The target was a DUF4352 domain-containing protein from Acetobacteraceae.

Target sequence: MTPAPAAAPAAVPVRAQANIPLGVTIVAKSLERGEDAVVVTVIASFDSRATNSVMLANEPTFLRYGEDQRLALRQPSENRDLRIRNGESMEGQLVFPGFLPPETREVTLDFNEGQDASDISAPGLSLRIPLPAAP

Starting minibinder sequence: SIEELIKERKEPSGFTDEDIEKMTMEDINELKDYVFDNYGYSPESRRLFRRLSKRYRELKREEQQ

All structures and binding effects described here were predicted computationally at the interface, and none was measured.

Step 1 changed the binder from K to Y at position 32, in helix 3, and from Y to K at position 41, in the following loop. K32 had hydrogen-bonded to target T51 and the backbone of target S53 and I120, while Y41 had rested against target R80 and D81. Predicted binding fell far behind that of the starting design, which remained the parent. No reliable bound structure emerged, possibly because a bulky tyrosine could not reproduce the bonds of the lysine amine.

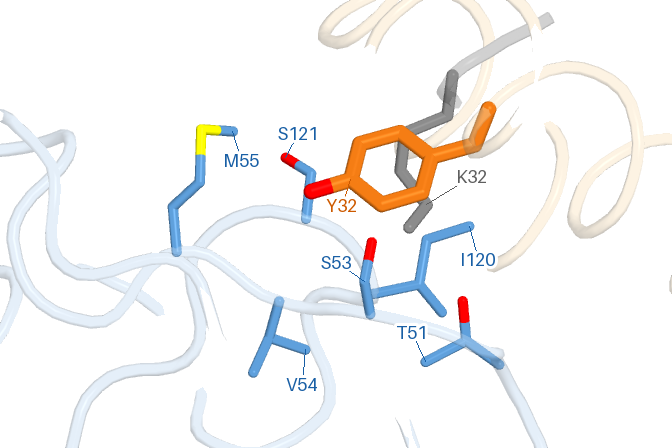
K to Y at position 32, with the old side chain gray, the new one orange, and target residues including T51, S53 and I120 blue. These views use one predicted model apiece and draw its polar contacts as dashes; the text follows the consensus of the predictions, so the two can differ.

Step 2 combined K to A at position 32 with D to P at position 33. Alongside the hydrogen bonds of K32, D33 had bonded to target S53 and formed a salt bridge with target R83. The mutant was expected to bind far less avidly than the parent and was dropped. Its placement was uncertain. Two polar anchors were gone, and proline may also have distorted helix 3.

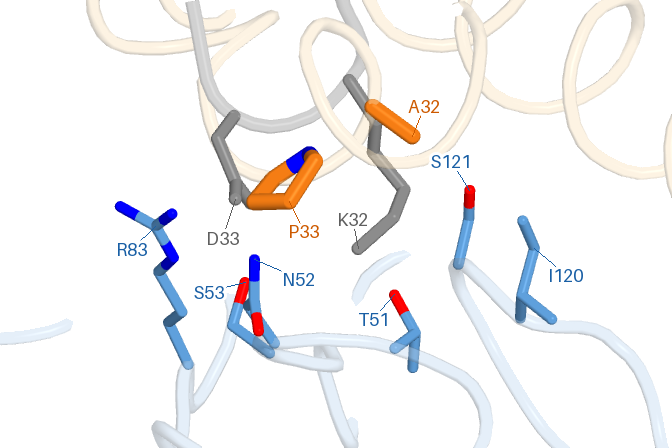
K to A at position 32 and D to P at position 33, overlaid on the parent's pose near target T51, S53 and R83.

Step 3 introduced D to E at position 33 and, in helix 4, S to F at position 53. D33 had engaged target S53 and R83, and the binder's own S53 had hydrogen-bonded to target D119 and S121. The takeaway was that predicted binding improved, and this variant became the parent. E33 kept the aspartate's partners and also reached target N52 and the backbone of target S53, while F53 lay against target D116, S118 and D119. Either the longer acid's reach or the ring's broad surface could have supplied the gain.

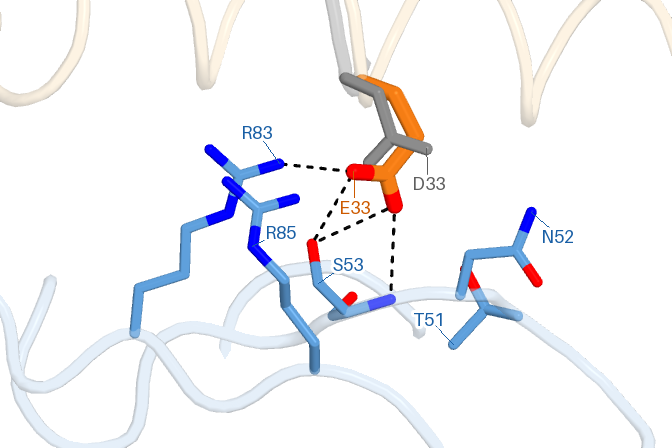
D to E at position 33, beside target N52, S53 and R83.

Step 4 paired K to L at position 32 with F to K at position 49, in helix 4. K32 had linked target T51, S53 and I120, and F49 had touched target S121. The variant was predicted to bind much worse and was discarded. It could not be positioned reliably. Leucine's side chain cannot donate hydrogen bonds, and a charge may have been unwelcome in place of the nonpolar ring.

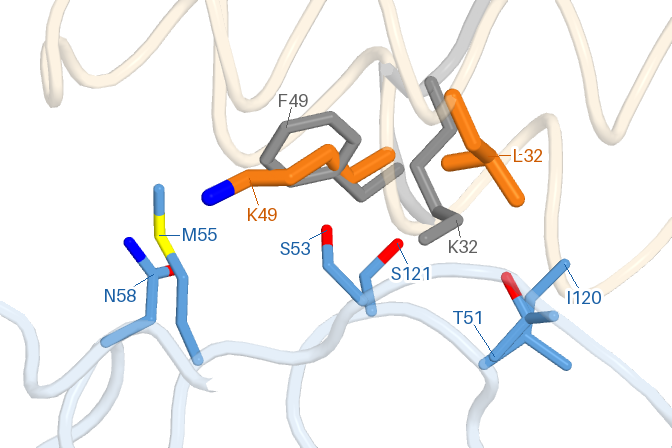
K to L at position 32 and F to K at position 49, overlaid on the parent's pose near target T51, M55 and S121.

Step 5 made two substitutions in helix 4, R to A at position 50 and Y to K at position 56. R50 had formed a salt bridge with target E59, and Y56 had leaned on target I120. Modelled binding trailed that of the parent by a wide margin, so neither was kept. The bound arrangement was unresolved, plausibly because a charge pair and a hydrophobic contact were removed together.

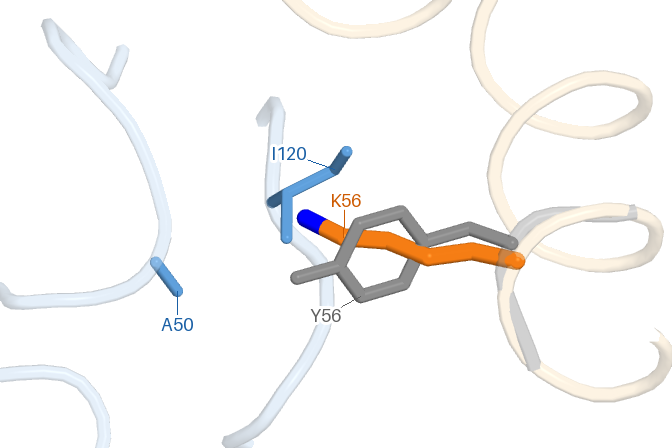
Y to K at position 56, overlaid on the parent's pose near target A50 and I120.

Step 6 tested Y to E at position 41 and R to K at position 50. Y41 had contacted target D81, and R50 had paired with target E59. The mutant was expected to bind more avidly than the parent and replaced it. K50 preserved the salt bridge and added a hydrogen bond to target Q115, which may have contributed. E41 stayed against target D81, a pairing of like charges that did not explain the gain.

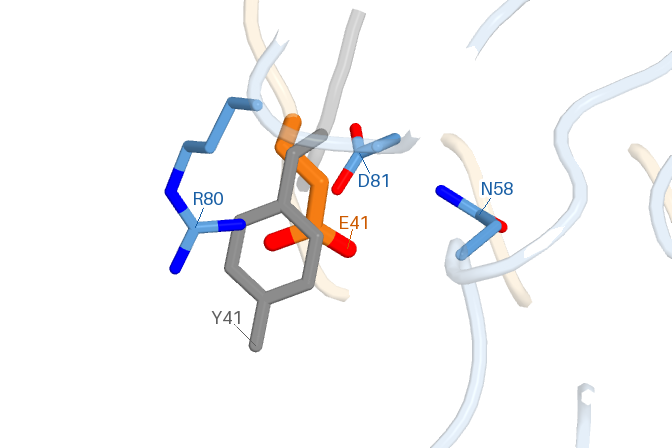
Y to E at position 41, beside target N58, R80 and D81.

Step 7 changed F to M at position 36, in helix 3, and F to L at position 49. F36 had covered target S53, V54, M55, R83 and S121, the last of which F49 had also touched. On balance, predicted binding held steady, and the parent was retained. M36 still met target M55, R83 and S121, and L49 still met S121, suggesting that these sites could accept nonpolar side chains without rings.

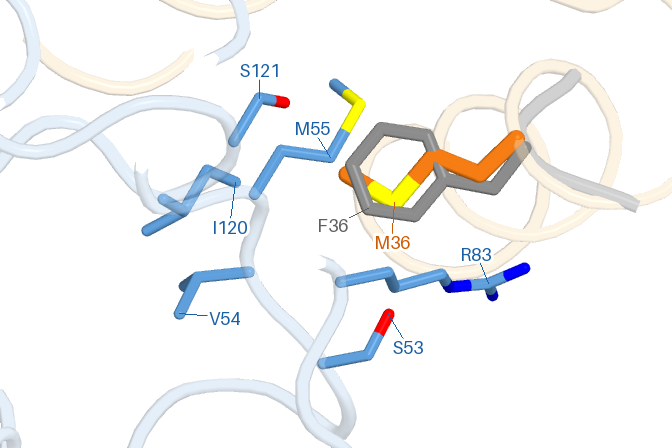
F to M at position 36, among target V54, M55, R83 and S121.

Step 8 combined E to Q at position 41 with F to L at position 49, whose parent residues had touched target D81 and S121, respectively. The variant was predicted to bind about as well and was not adopted. Q41 moved against target M55 and hydrogen-bonded to target N58, while L49 kept its neighbour. As in step 7, K50 lost its bond to target Q115 at no net cost, so that bond seemed dispensable.

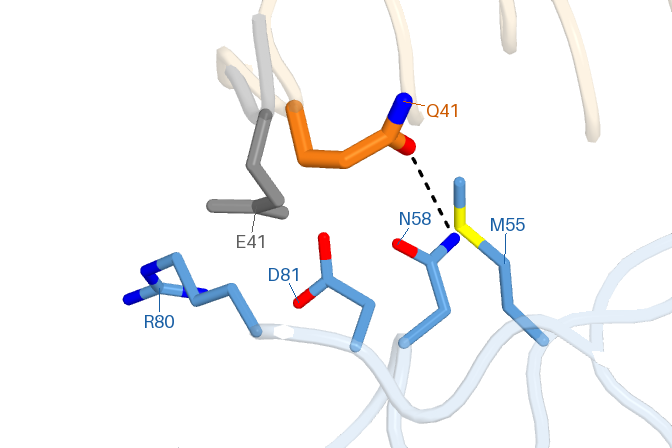
E to Q at position 41, beside target M55, N58 and D81.

Step 9 introduced E to G at position 44 and F to L at position 49, both in helix 4. E44 had made no persistent target contact, whereas F49 had adjoined target S121. Computed binding lagged far behind that of the parent, which was kept. G44 likewise made no lasting contact, L49 only grazed S121, and the helix lost contacts with target N58, Q115 and D116. Because L49 had been tolerated twice, loosening of the helix by flexible glycine was the likelier cause, although it was not tested alone.

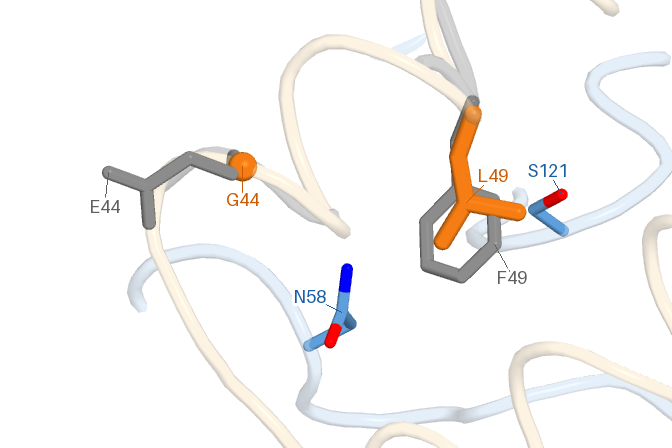
E to G at position 44 and F to L at position 49, with target N58 and S121.

Step 10 paired F to A at position 36 with K to Y at position 50. F36 had filled the patch around target M55, and K50 had engaged target E59 and Q115. The mutant was expected to bind much less avidly and was set aside. No dependable complex was obtained. Alanine was probably too small for the patch, and tyrosine could not supply the salt bridge.

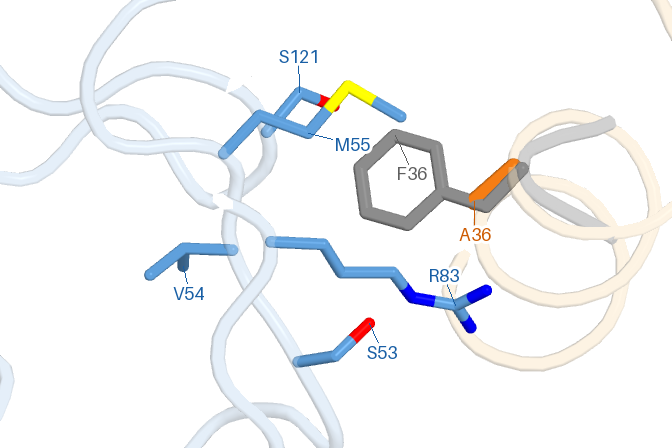
F to A at position 36, overlaid on the parent's pose near target M55, R83 and S121.

Step 11 tested E to H at position 33 and E to L at position 41. E33 had contacted target N52, S53 and R83, and E41 had touched target D81. The upshot was a sharp deterioration in predicted binding, leaving the parent unchanged. The binder's position became uncertain, perhaps because histidine offered no negative charge to target R83, though the loop leucine may have shared the blame.

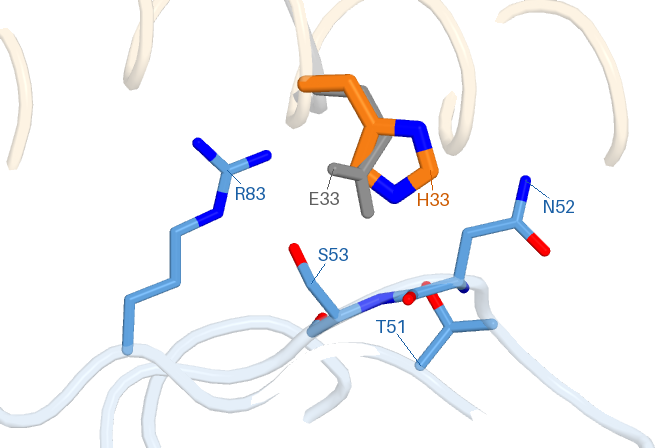
E to H at position 33, overlaid on the parent's pose near target N52, S53 and R83.

Step 12 changed F to M at position 36 and, in helix 4, R to K at position 46. F36 had occupied the target M55 patch, and R46 had lain against target N58. The variant was modelled to bind about as well as the parent and was not carried forward. M36 again met target M55, R83 and S121, and K46 stayed against target N58, hydrogen-bonding to its backbone. Both substitutions apparently conserved enough of the original chemistry.

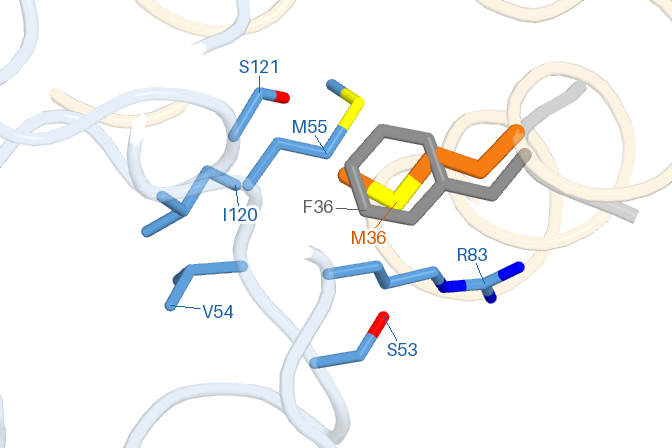
F to M at position 36, beside target M55, R83 and S121.

Step 13 combined E to M at position 33 with R to L at position 46. E33 had bonded to target S53 and R83, and R46 had touched target N58. Predicted binding fell well short of the parent's, and the variant was rejected. No trustworthy binding mode was found. As with proline and histidine, removing the acid at position 33 accompanied a large loss, suggesting that its charge mattered, although each case included another substitution.

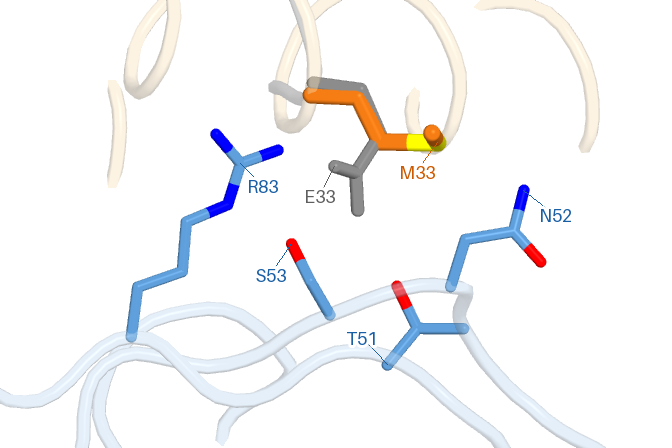
E to M at position 33, overlaid on the parent's pose near target T51, S53 and R83.

Step 14 introduced N to L at position 29 and F to M at position 36, both in helix 3. N29 had hydrogen-bonded to target T51 and the backbone of target A50, and F36 had covered the target M55 patch. The mutant was expected to bind more avidly and became the parent. L29 settled against target I120, M36 met target M55, R83 and S121, and binder K32 and E33 gained contacts with target T51. Since M36 had appeared in two neutral variants, hydrophobic pairing of leucine with isoleucine was a plausible, though not isolated, source of the gain.

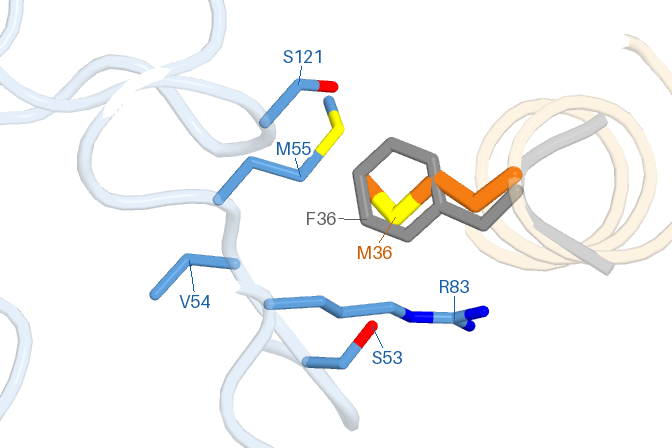
F to M at position 36, with target S53, V54, M55, R83 and S121.

Step 15 paired K to R at position 32 with K to I at position 50. K32 had bonded to target T51, S53 and I120, and K50 had formed a salt bridge with target E59. In short, predicted binding deteriorated severely, and the parent stood. The complex could not be modelled with confidence. Arginine kept the charge but may have been too bulky for the lysine's site, while isoleucine gave up the salt bridge.

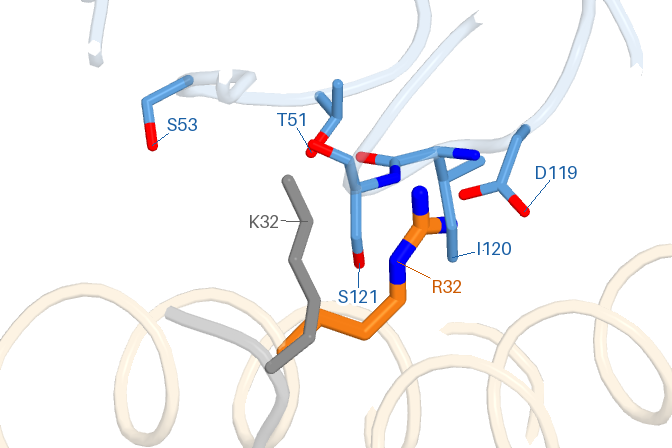
K to R at position 32, overlaid on the parent's pose near target T51, S53 and I120.

Step 16 tested E to K at position 41 and K to Y at position 50, which had faced target D81 and E59, respectively. The variant was predicted to bind worse and was dropped. K41 formed a salt bridge with target D81 and bonded to the backbone of target N58. Y50 found no stable partner, and binder R46 paired with target E59 instead. The new bonds apparently did not make up for losing the positive charge at position 50.

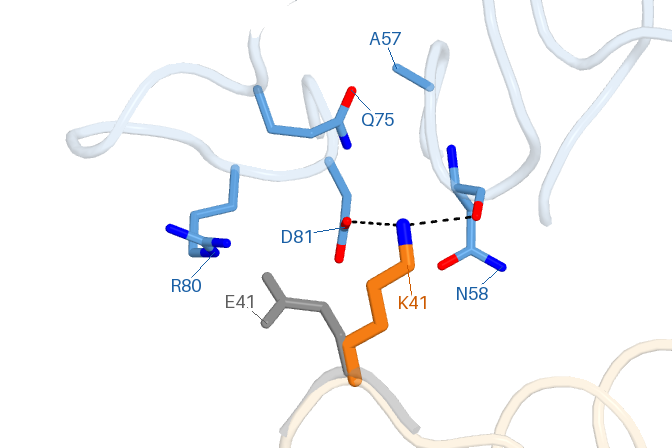
E to K at position 41, beside target N58, R80 and D81.

Step 17 changed R to Y at position 46 and F to Y at position 53. R46 had touched target N58 and E59, and F53 had lain across target D116, S118, D119 and I120. Modelled binding trailed that of the parent, so neither substitution was kept. Y46 hydrogen-bonded to target D81 and Y53 to target D116 and S118, but binder R57 lost its salt bridge with D116. The added bonds may not have repaid that loss and the cost of stripping water from the hydroxyls.

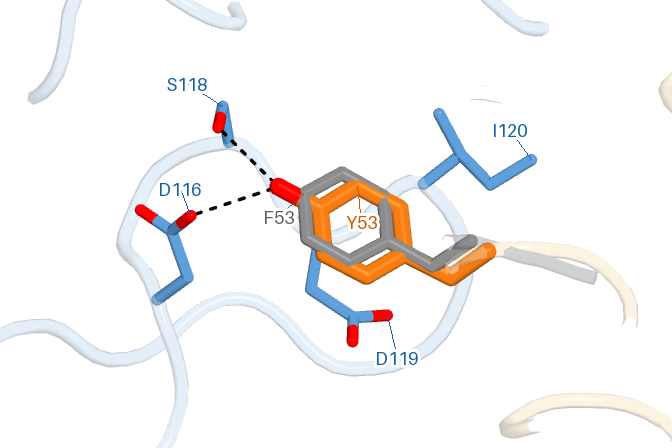
F to Y at position 53, beside target D116, S118, D119 and I120.

The best design overall came from step 14. It had a confidently modelled interface and was predicted to bind far better than the start. It carried N to L at position 29, D to E at position 33, F to M at position 36, Y to E at position 41, R to K at position 50 and S to F at position 53.

Final sequence: SIEELIKERKEPSGFTDEDIEKMTMEDILELKEYVMDNYGESPESRRLFKRLFKRYRELKREEQQ

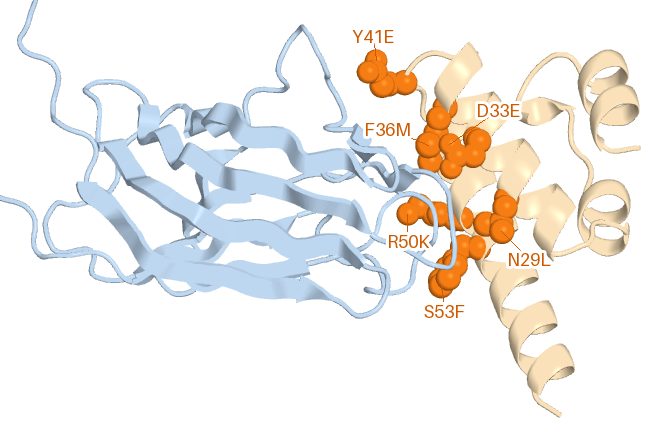
The final complex, with the target pale blue, the binder pale orange and side chains that differ from the start as orange spheres.

The predictions favored a binder with charged anchors and nonpolar packing along helices 3 and 4. In helix 3, this meant lysine at position 32 for target T51 and the backbone of target S53 and I120, and an acid at position 33 for target S53 and R83. Leucine at position 29 suited target I120, and methionine or phenylalanine at position 36 suited the target M55 patch. In helix 4, they favored arginine or lysine at position 46 near target N58, phenylalanine or leucine at position 49, and a positive charge at position 50 for target E59. Phenylalanine at position 53 covered the target loop from D116 to I120, with tyrosine at position 56 also against I120. Binder D37 paired with target R83 and R85, and binder R57 with target D116, but neither was varied. Loop position 41 appeared more permissive, accepting tyrosine, glutamate or glutamine.

Because substitutions came in pairs, these preferences remained inferences. The predictions argued against replacing K32, even with arginine, removing the charge at position 33 or 50, shrinking position 36 to alanine, putting lysine at position 49 or 56, or placing proline or glycine in the contacting helices. Extra hydrogen bonds alone did not ensure better predicted binding.